# Fitting a Helical Minibinder to a Rhodanese Domain

The surface covered by the binder is a mostly helical patch on a rhodanese domain-containing protein from Bacteroidota. Leucine and isoleucine lie there among glutamines, threonines, arginines and glutamates, presenting nonpolar, polar and charged groups close together.

Target sequence: MNHNPSHHSNSPDITAAELHERLKAGEKLSIIDVREPIEFHTHNVGGENIPLGKLTQEPDELPFDEGEEIILICQAGLRSRTAQQILQQNGYTHTRNLKGGLLALRRLGG

Starting sequence of the 64-residue binder: SFINEEGLSPEEKELLREIETLIMKLPEHPDIIKVALMLLKKAKPKDLLKTFKFVLKILKNAIN

Predicted starting complex, target first:
Amino acid sequence: MNHNPSHHSNSPDITAAELHERLKAGEKLSIIDVREPIEFHTHNVGGENIPLGKLTQEPDELPFDEGEEIILICQAGLRSRTAQQILQQNGYTHTRNLKGGLLALRRLGG
Amino acid sequence: SFINEEGLSPEEKELLREIETLIMKLPEHPDIIKVALMLLKKAKPKDLLKTFKFVLKILKNAIN
């Protein structure tokens, strides 16, 4: 039996260091970027772009399973924390907010 | 406004006033204020107390 090293915590936060390592390893991740489209198209790390307002209006129409690890991203981590609260209210039990947002991730990717 | 509070319970009135106070403290977070207002607009009368509590949680998180 081969060991699968996906021992990710059910922690409500994901650090930039953890996300950086998982992206570098080519792991397929379920990511929601809650920034506005202009922000997303300027720079992103993949995933679905679902702006916070749309997510608030239609929180149950996501292309992800409710038990799936969903990583929430915005620029600094505040908008995505709000998105996390909305998704948790709507049955998404394994949401994780990128602590410090894309700003924190960018500082690592040097 | 005082007028629209006549249909609320005493607890709901207190929570609404707290929501209004916190919104005044968040002028630099328009996206989160918009979320709060959308949630309040969506709420059905039977869910008002639950919604006020959830909106407060969102606003308090945004301040600190």

All structures and binding outcomes here come from computation, and none has been measured. Each variant is made from the template, the best design so far, and is compared with it. Substitutions always refer to the binder. The starting design is the first template, and it has no reliably predicted position on the target.

## Variant 1: I32H+K50Q+I58L

The binder's Ile32 in helix 2 changes along with Lys50 and Ile58 in helix 3. None has a dependable contact to begin with. The variant scores below the template. Its placement is also uncertain, so contacts cannot explain the decline.

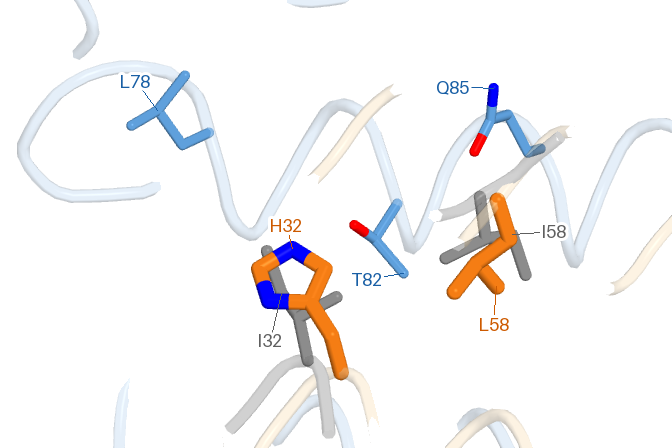
I58L and I32H are shown with old side chains in gray, new ones in orange, and target Leu78, Thr82 and Gln85 in blue. Dashes in these pictures mark polar contacts in a single prediction; a bond that most other predictions lack is treated as absent in the text.

## Variant 2: F54V+K57Q+N61E

These substitutions shrink a hydrophobic side chain, remove a positive charge and add a negative one, all at helix 3 positions with no established partners. The predicted effect is negative. No reliable binding mode emerges, and the template stays.

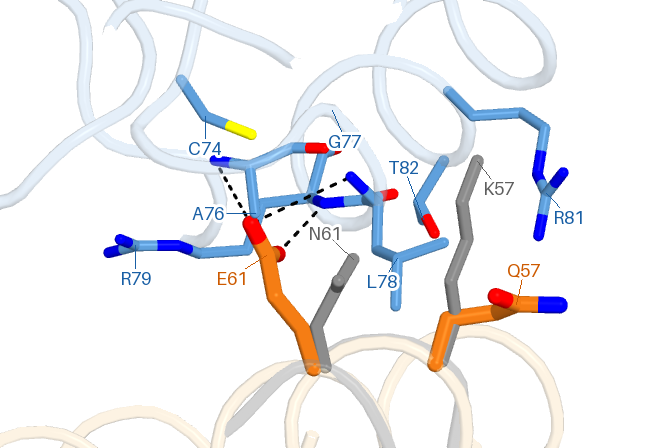
N61E and K57Q are shown near target Leu78, Arg79, Arg81 and Thr82, with the old binder overlaid on the new pose.

## Variant 3: D31W+K50H

Aromatic side chains replace the binder's Asp31 in helix 2 and Lys50 in helix 3, whose contacts are unknown. The pair is predicted to destabilize the complex. With the position on the target still unresolved, no structural reason can be given.

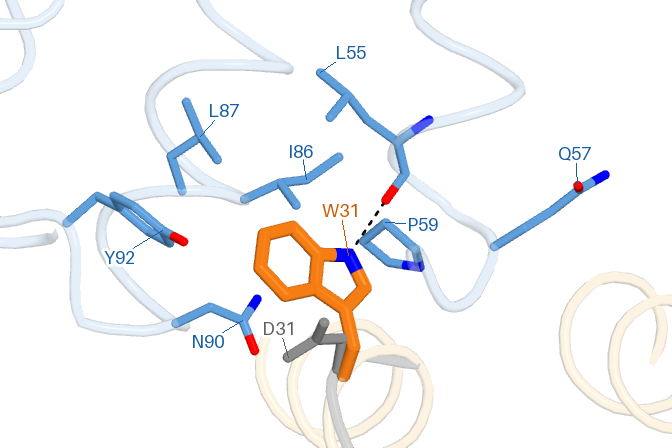
D31W is shown near target Leu55, Pro59, Ile86 and Tyr92, with the old binder overlaid on the new pose.

## Variant 4: M38I+K57N

The binder's Met38 in helix 2 becomes a branched isoleucine, and Lys57 in helix 3 a short, neutral asparagine. Neither original residue has a defined partner.

The variant scores far above the template and replaces it. The model now places the binder clearly: Ile38 rests against target Gly53, Thr56 and Gln57, while Asn57 grazes target Gln85. Isoleucine is less flexible than methionine and may fit the space beside the glycine well. Removing a lysine may also help near a patch bearing arginines. Their contributions cannot be separated.

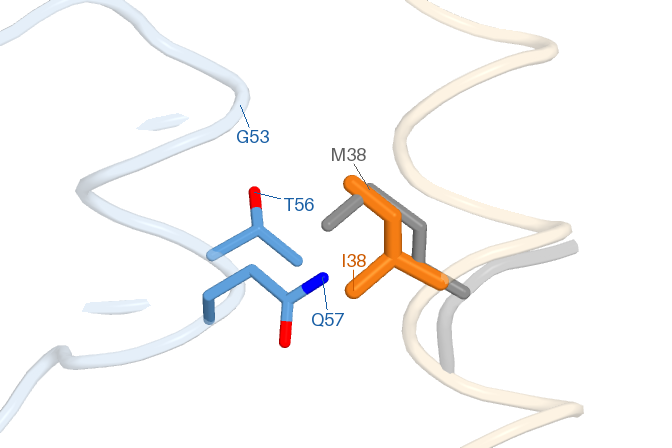
M38I is shown with target Gly53, Thr56 and Gln57.

## Variant 5: F54L

The binder's Phe54, in helix 3, lies against target Gln85 and Gln89. Leucine here is predicted to destabilize the complex.

Leu54 keeps both partners. Elsewhere, binder Lys50 settles against target Gln89 and binder Ile58 reaches target Thr82, but binder Ile38 loses target Gly53. The smaller side chain may shift the binder at some cost to helix 2, although the contacts give no clear explanation.

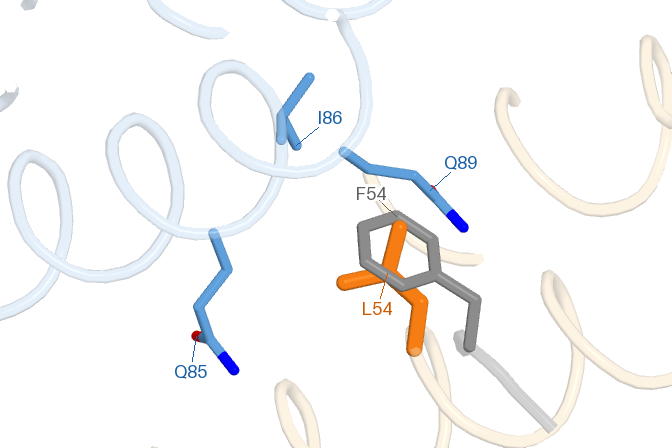
F54L is shown with target Gln85, Ile86 and Gln89.

## Variant 6: D31N+K50Q+F54M

The binder's Asp31 forms a salt bridge with target Arg79, Lys50 brushes target Gln89, and Phe54 meets target Gln85 and Gln89. Replacing all three has a large negative predicted effect, and the binder's placement becomes uncertain. Neutral asparagine cannot make the salt bridge, but either accompanying substitution could also be responsible.

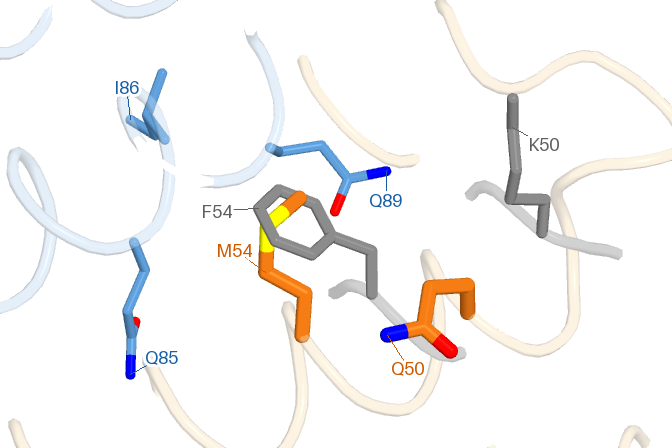
F54M and K50Q are shown with target Gln85, Ile86 and Gln89.

## Variant 7: K42R

From helix 2, the binder's Lys42 hydrogen-bonds to the backbone of target Thr56 and Gln57. The arginine variant scores below the template.

Arg42 retains only the bond to Thr56. The charge is unchanged, so geometry is the likely cause: lysine's compact amino group seems to fit these backbone oxygens better than a broad, flat guanidinium group.

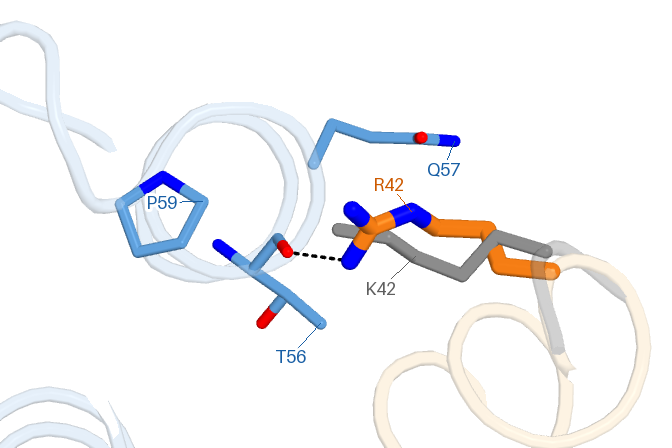
K42R is shown with target Thr56, Gln57 and Pro59.

## Variant 8: N61L

The binder's Asn61, late in helix 3, makes only light contact with target Gln85. The predicted effect of leucine is negative. Leu61 forms a backbone hydrogen bond with target Arg81, but its nonpolar side chain may be poorly suited to such polar neighbors.

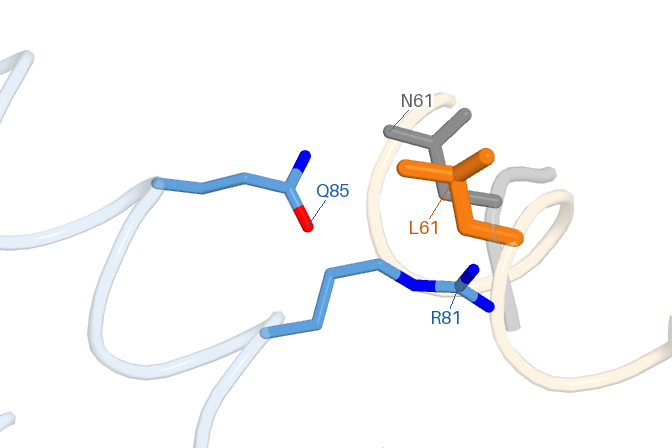
N61L is shown with target Arg81 and Gln85.

## Variant 9: F54M

Methionine alone now replaces the binder's Phe54, the ring against target Gln85 and Gln89. This is predicted to destabilize the complex severely.

Met54 touches target Ile86 and Gln89 but leaves Gln85. A slender, flexible chain may cover the glutamines less well than phenylalanine or leucine. This substitution could account for much of the loss in variant 6.

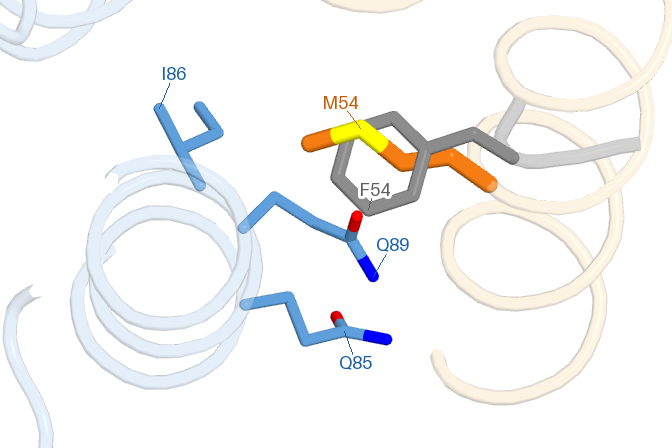
F54M is shown with target Gln85, Ile86 and Gln89.

## Variant 10: F54L+I58W

The binder's Phe54 and Ile58 sit a helical turn apart, and both touch target Gln85. One shrinks while the other grows. The variant scores far below the template and can no longer be placed reliably. Since F54L alone costs less, the bulky tryptophan probably adds to the damage, perhaps by crowding the target helix.

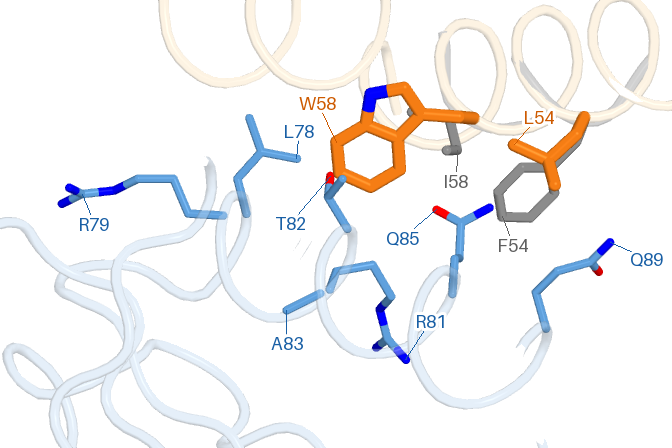
I58W and F54L are shown near target Thr82, Gln85 and Gln89, with the variant overlaid on the earlier design's pose.

## Variant 11: D31W

Tryptophan replaces the binder's Asp31, which lies against target Arg79 and pairs with its charge. The variant scores about level with the template, which is retained.

Trp31 spreads across target Leu52, Leu78, Arg79 and Thr82, and binder Phe54 gains target Ile86. The added nonpolar contact plausibly offsets the lost salt bridge.

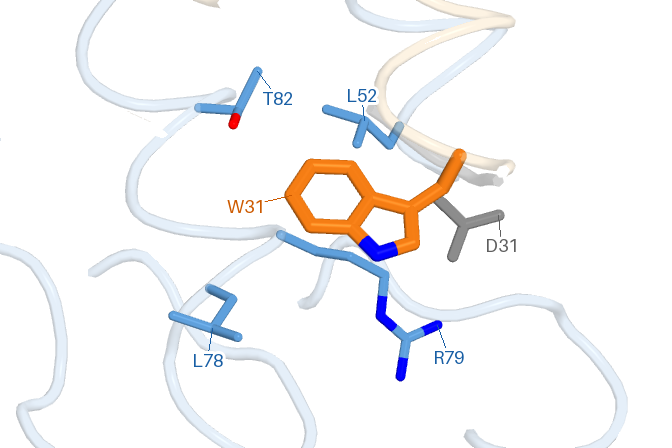
D31W is shown with target Leu52, Leu78, Arg79 and Thr82.

## Variant 12: I38L+K50E+N61H

The binder's Ile38 sits against target Gly53, Thr56 and Gln57, while Lys50 and Asn61 skim target Gln89 and Gln85, respectively. The predicted effect is strongly negative, with no dependable binding mode left. Leucine's different branching may spoil the fit at position 38, but the charge reversal and the histidine are not tested separately.

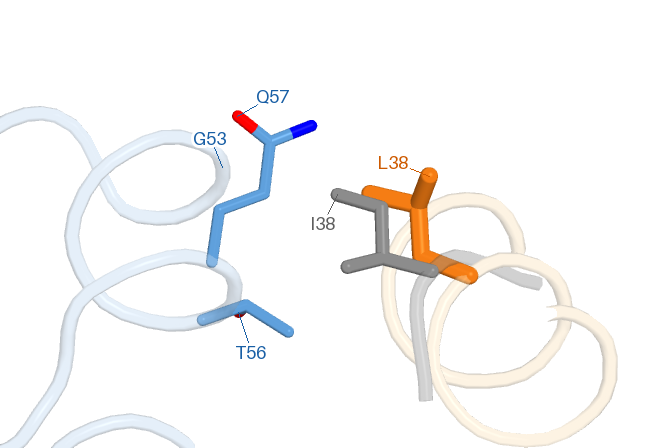
I38L is shown with target Gly53, Thr56 and Gln57.

## Variant 13: V35A

The binder's Val35, in helix 2, contacts target Leu52 and Thr82. Trimming it to alanine is predicted to stabilize the complex, and this variant becomes the template.

Ala35 touches target Leu52 and Thr56. Binder Ile32 gains target Arg79, and binder Phe54 gains target Ile86. The smaller side chain, which also favors helix formation, probably lets the binder settle more closely. That benefit apparently outweighs bringing binder Asp31 near the like charge of target Glu39.

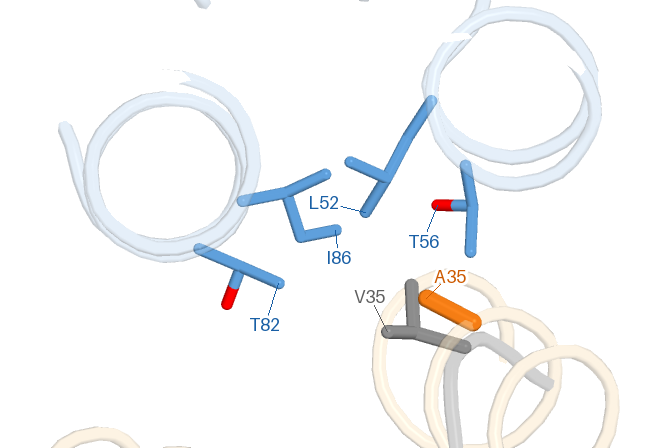
V35A is shown with target Leu52, Thr56, Thr82 and Ile86.

## Variant 14: I58V+A62Y

In binder helix 3, Ile58 rests on target Thr82 and Gln85, and Ala62 just reaches target Leu78. The variant scores far below the template, and its position is unresolved. Valine may leave a gap, or tyrosine may need more room than is available.

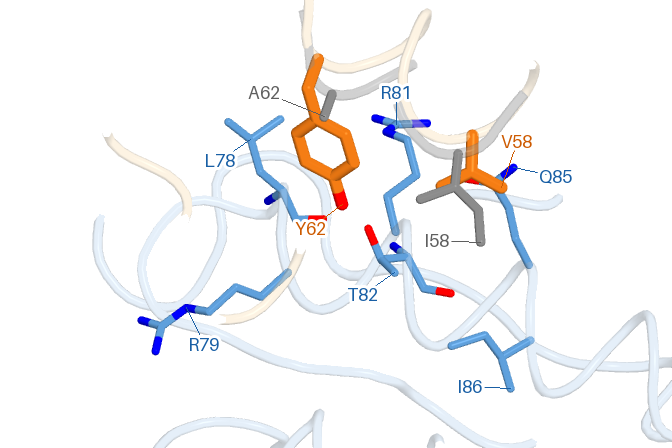
I58V and A62Y are shown near target Leu78, Arg81, Thr82 and Gln85, with the variant overlaid on the earlier design's pose.

## Variant 15: H29E+F54L+N61T

The binder's loop residue His29 grazes target Leu78. Its Phe54 contacts target Gln85, Ile86 and Gln89, and its Asn61 hydrogen-bonds to target Gln85. The combined predicted effect is positive, and all three substitutions enter the template.

Glu29 still only grazes target Leu78, and Leu54 keeps both glutamines but loses Ile86. Thr61 preserves the hydrogen bond and adds contact with target Arg81. Binder Lys50 now rests on target Gln89, binder Ile58 reaches target Ile86, and binder Asn57 makes a backbone hydrogen bond with target Gln85.

Threonine offers both a hydroxyl and a methyl group, which may suit this partly polar site. No single substitution can be credited, however. F54L is unfavorable alone in variant 5, so either its effect depends on context or the other substitutions outweigh it.

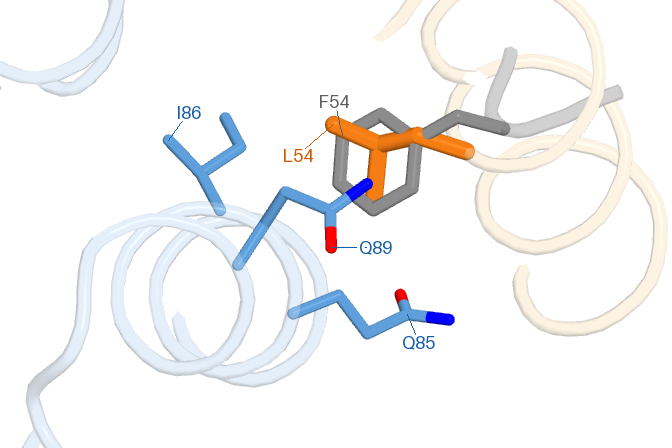
F54L is shown with target Gln85, Ile86 and Gln89.

## Variant 16: E29M+K42F+I58Y

The binder's Glu29 lightly touches target Leu78, Lys42 bonds to the backbone of target Thr56 and Gln57, and Ile58 contacts target Thr82, Gln85 and Ile86. The substitutions are predicted to destabilize the complex greatly, leaving its arrangement uncertain. Phenylalanine cannot supply lysine's hydrogen bonds and tyrosine may crowd position 58, though neither effect is isolated.

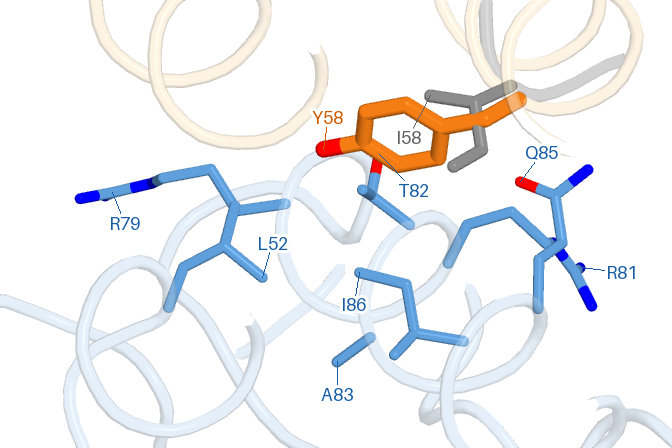
I58Y is shown near target Thr82, Gln85 and Ile86, with the variant overlaid on the earlier design's pose.

## Variant 17: K60E

The binder's Lys60, in helix 3, has no persistent contact with the target. Reversing its charge is predicted to be about neutral, and the template stays. Glu60 also lacks a steady partner, which probably explains the tolerance.

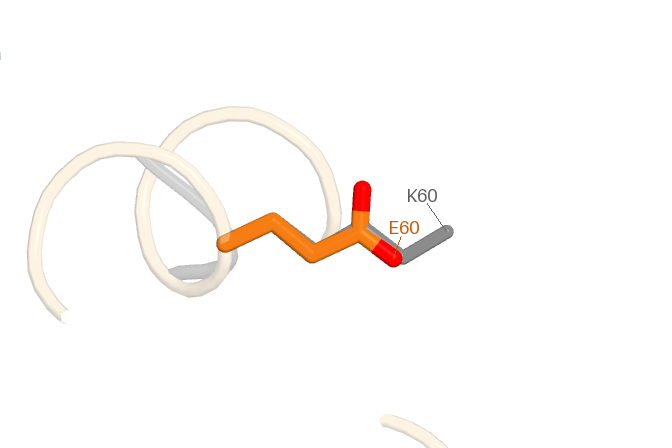
K60E is shown with no target residue close enough to be drawn.

## What the predictions favor

Variant 15 is the best design overall, carrying H29E+V35A+M38I+F54L+K57N+N61T. It scores far above the starting design, and its interface is predicted with confidence.

Final sequence: SFINEEGLSPEEKELLREIETLIMKLPEEPDIIKAALILLKKAKPKDLLKTFKLVLNILKTAIN

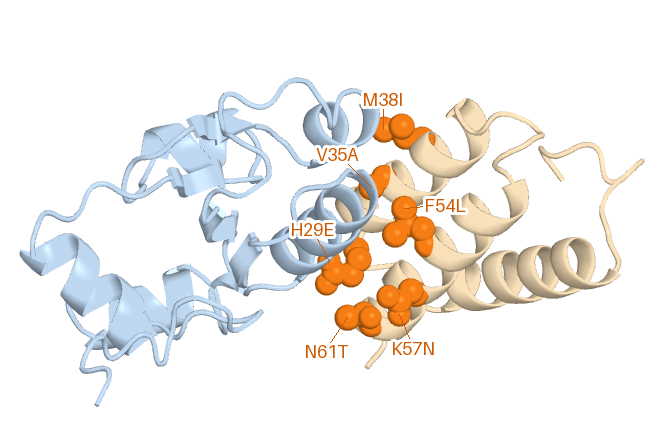
The whole final complex is shown with the target in pale blue, the binder in pale orange, and side chains that differ from the start as orange spheres.

On binder helix 2, the predictions favor compact nonpolar side chains: Ala35 against target Leu52 and Thr56, and Ile38 against target Gly53, Thr56 and Gln57. Binder Ile32 covers target Leu78 and Arg79, and binder Leu39 meets target Thr56 and Ile86. At one end, lysine is preferred to arginine at binder position 42 for bonding to the target backbone. At the other, position 31 accepts either aspartate for a salt bridge with target Arg79 or tryptophan for broader contact.

Binder helix 3 follows target Arg81, Thr82, Gln85, Ile86 and Gln89. The modelled interface uses phenylalanine or leucine at binder position 54, depending on context, isoleucine at 58, and small polar residues at 57 and 61, with Lys50 beside target Gln89.

The clearest substitutions to avoid are methionine at 54, arginine at 42 and leucine at 61. Replacing Ile58 also looks risky, particularly with a large aromatic residue, although that evidence comes only from combined substitutions. The predictions favor closely fitted nonpolar side chains at the center, bordered by polar groups that can reach a hydrogen-bonding partner.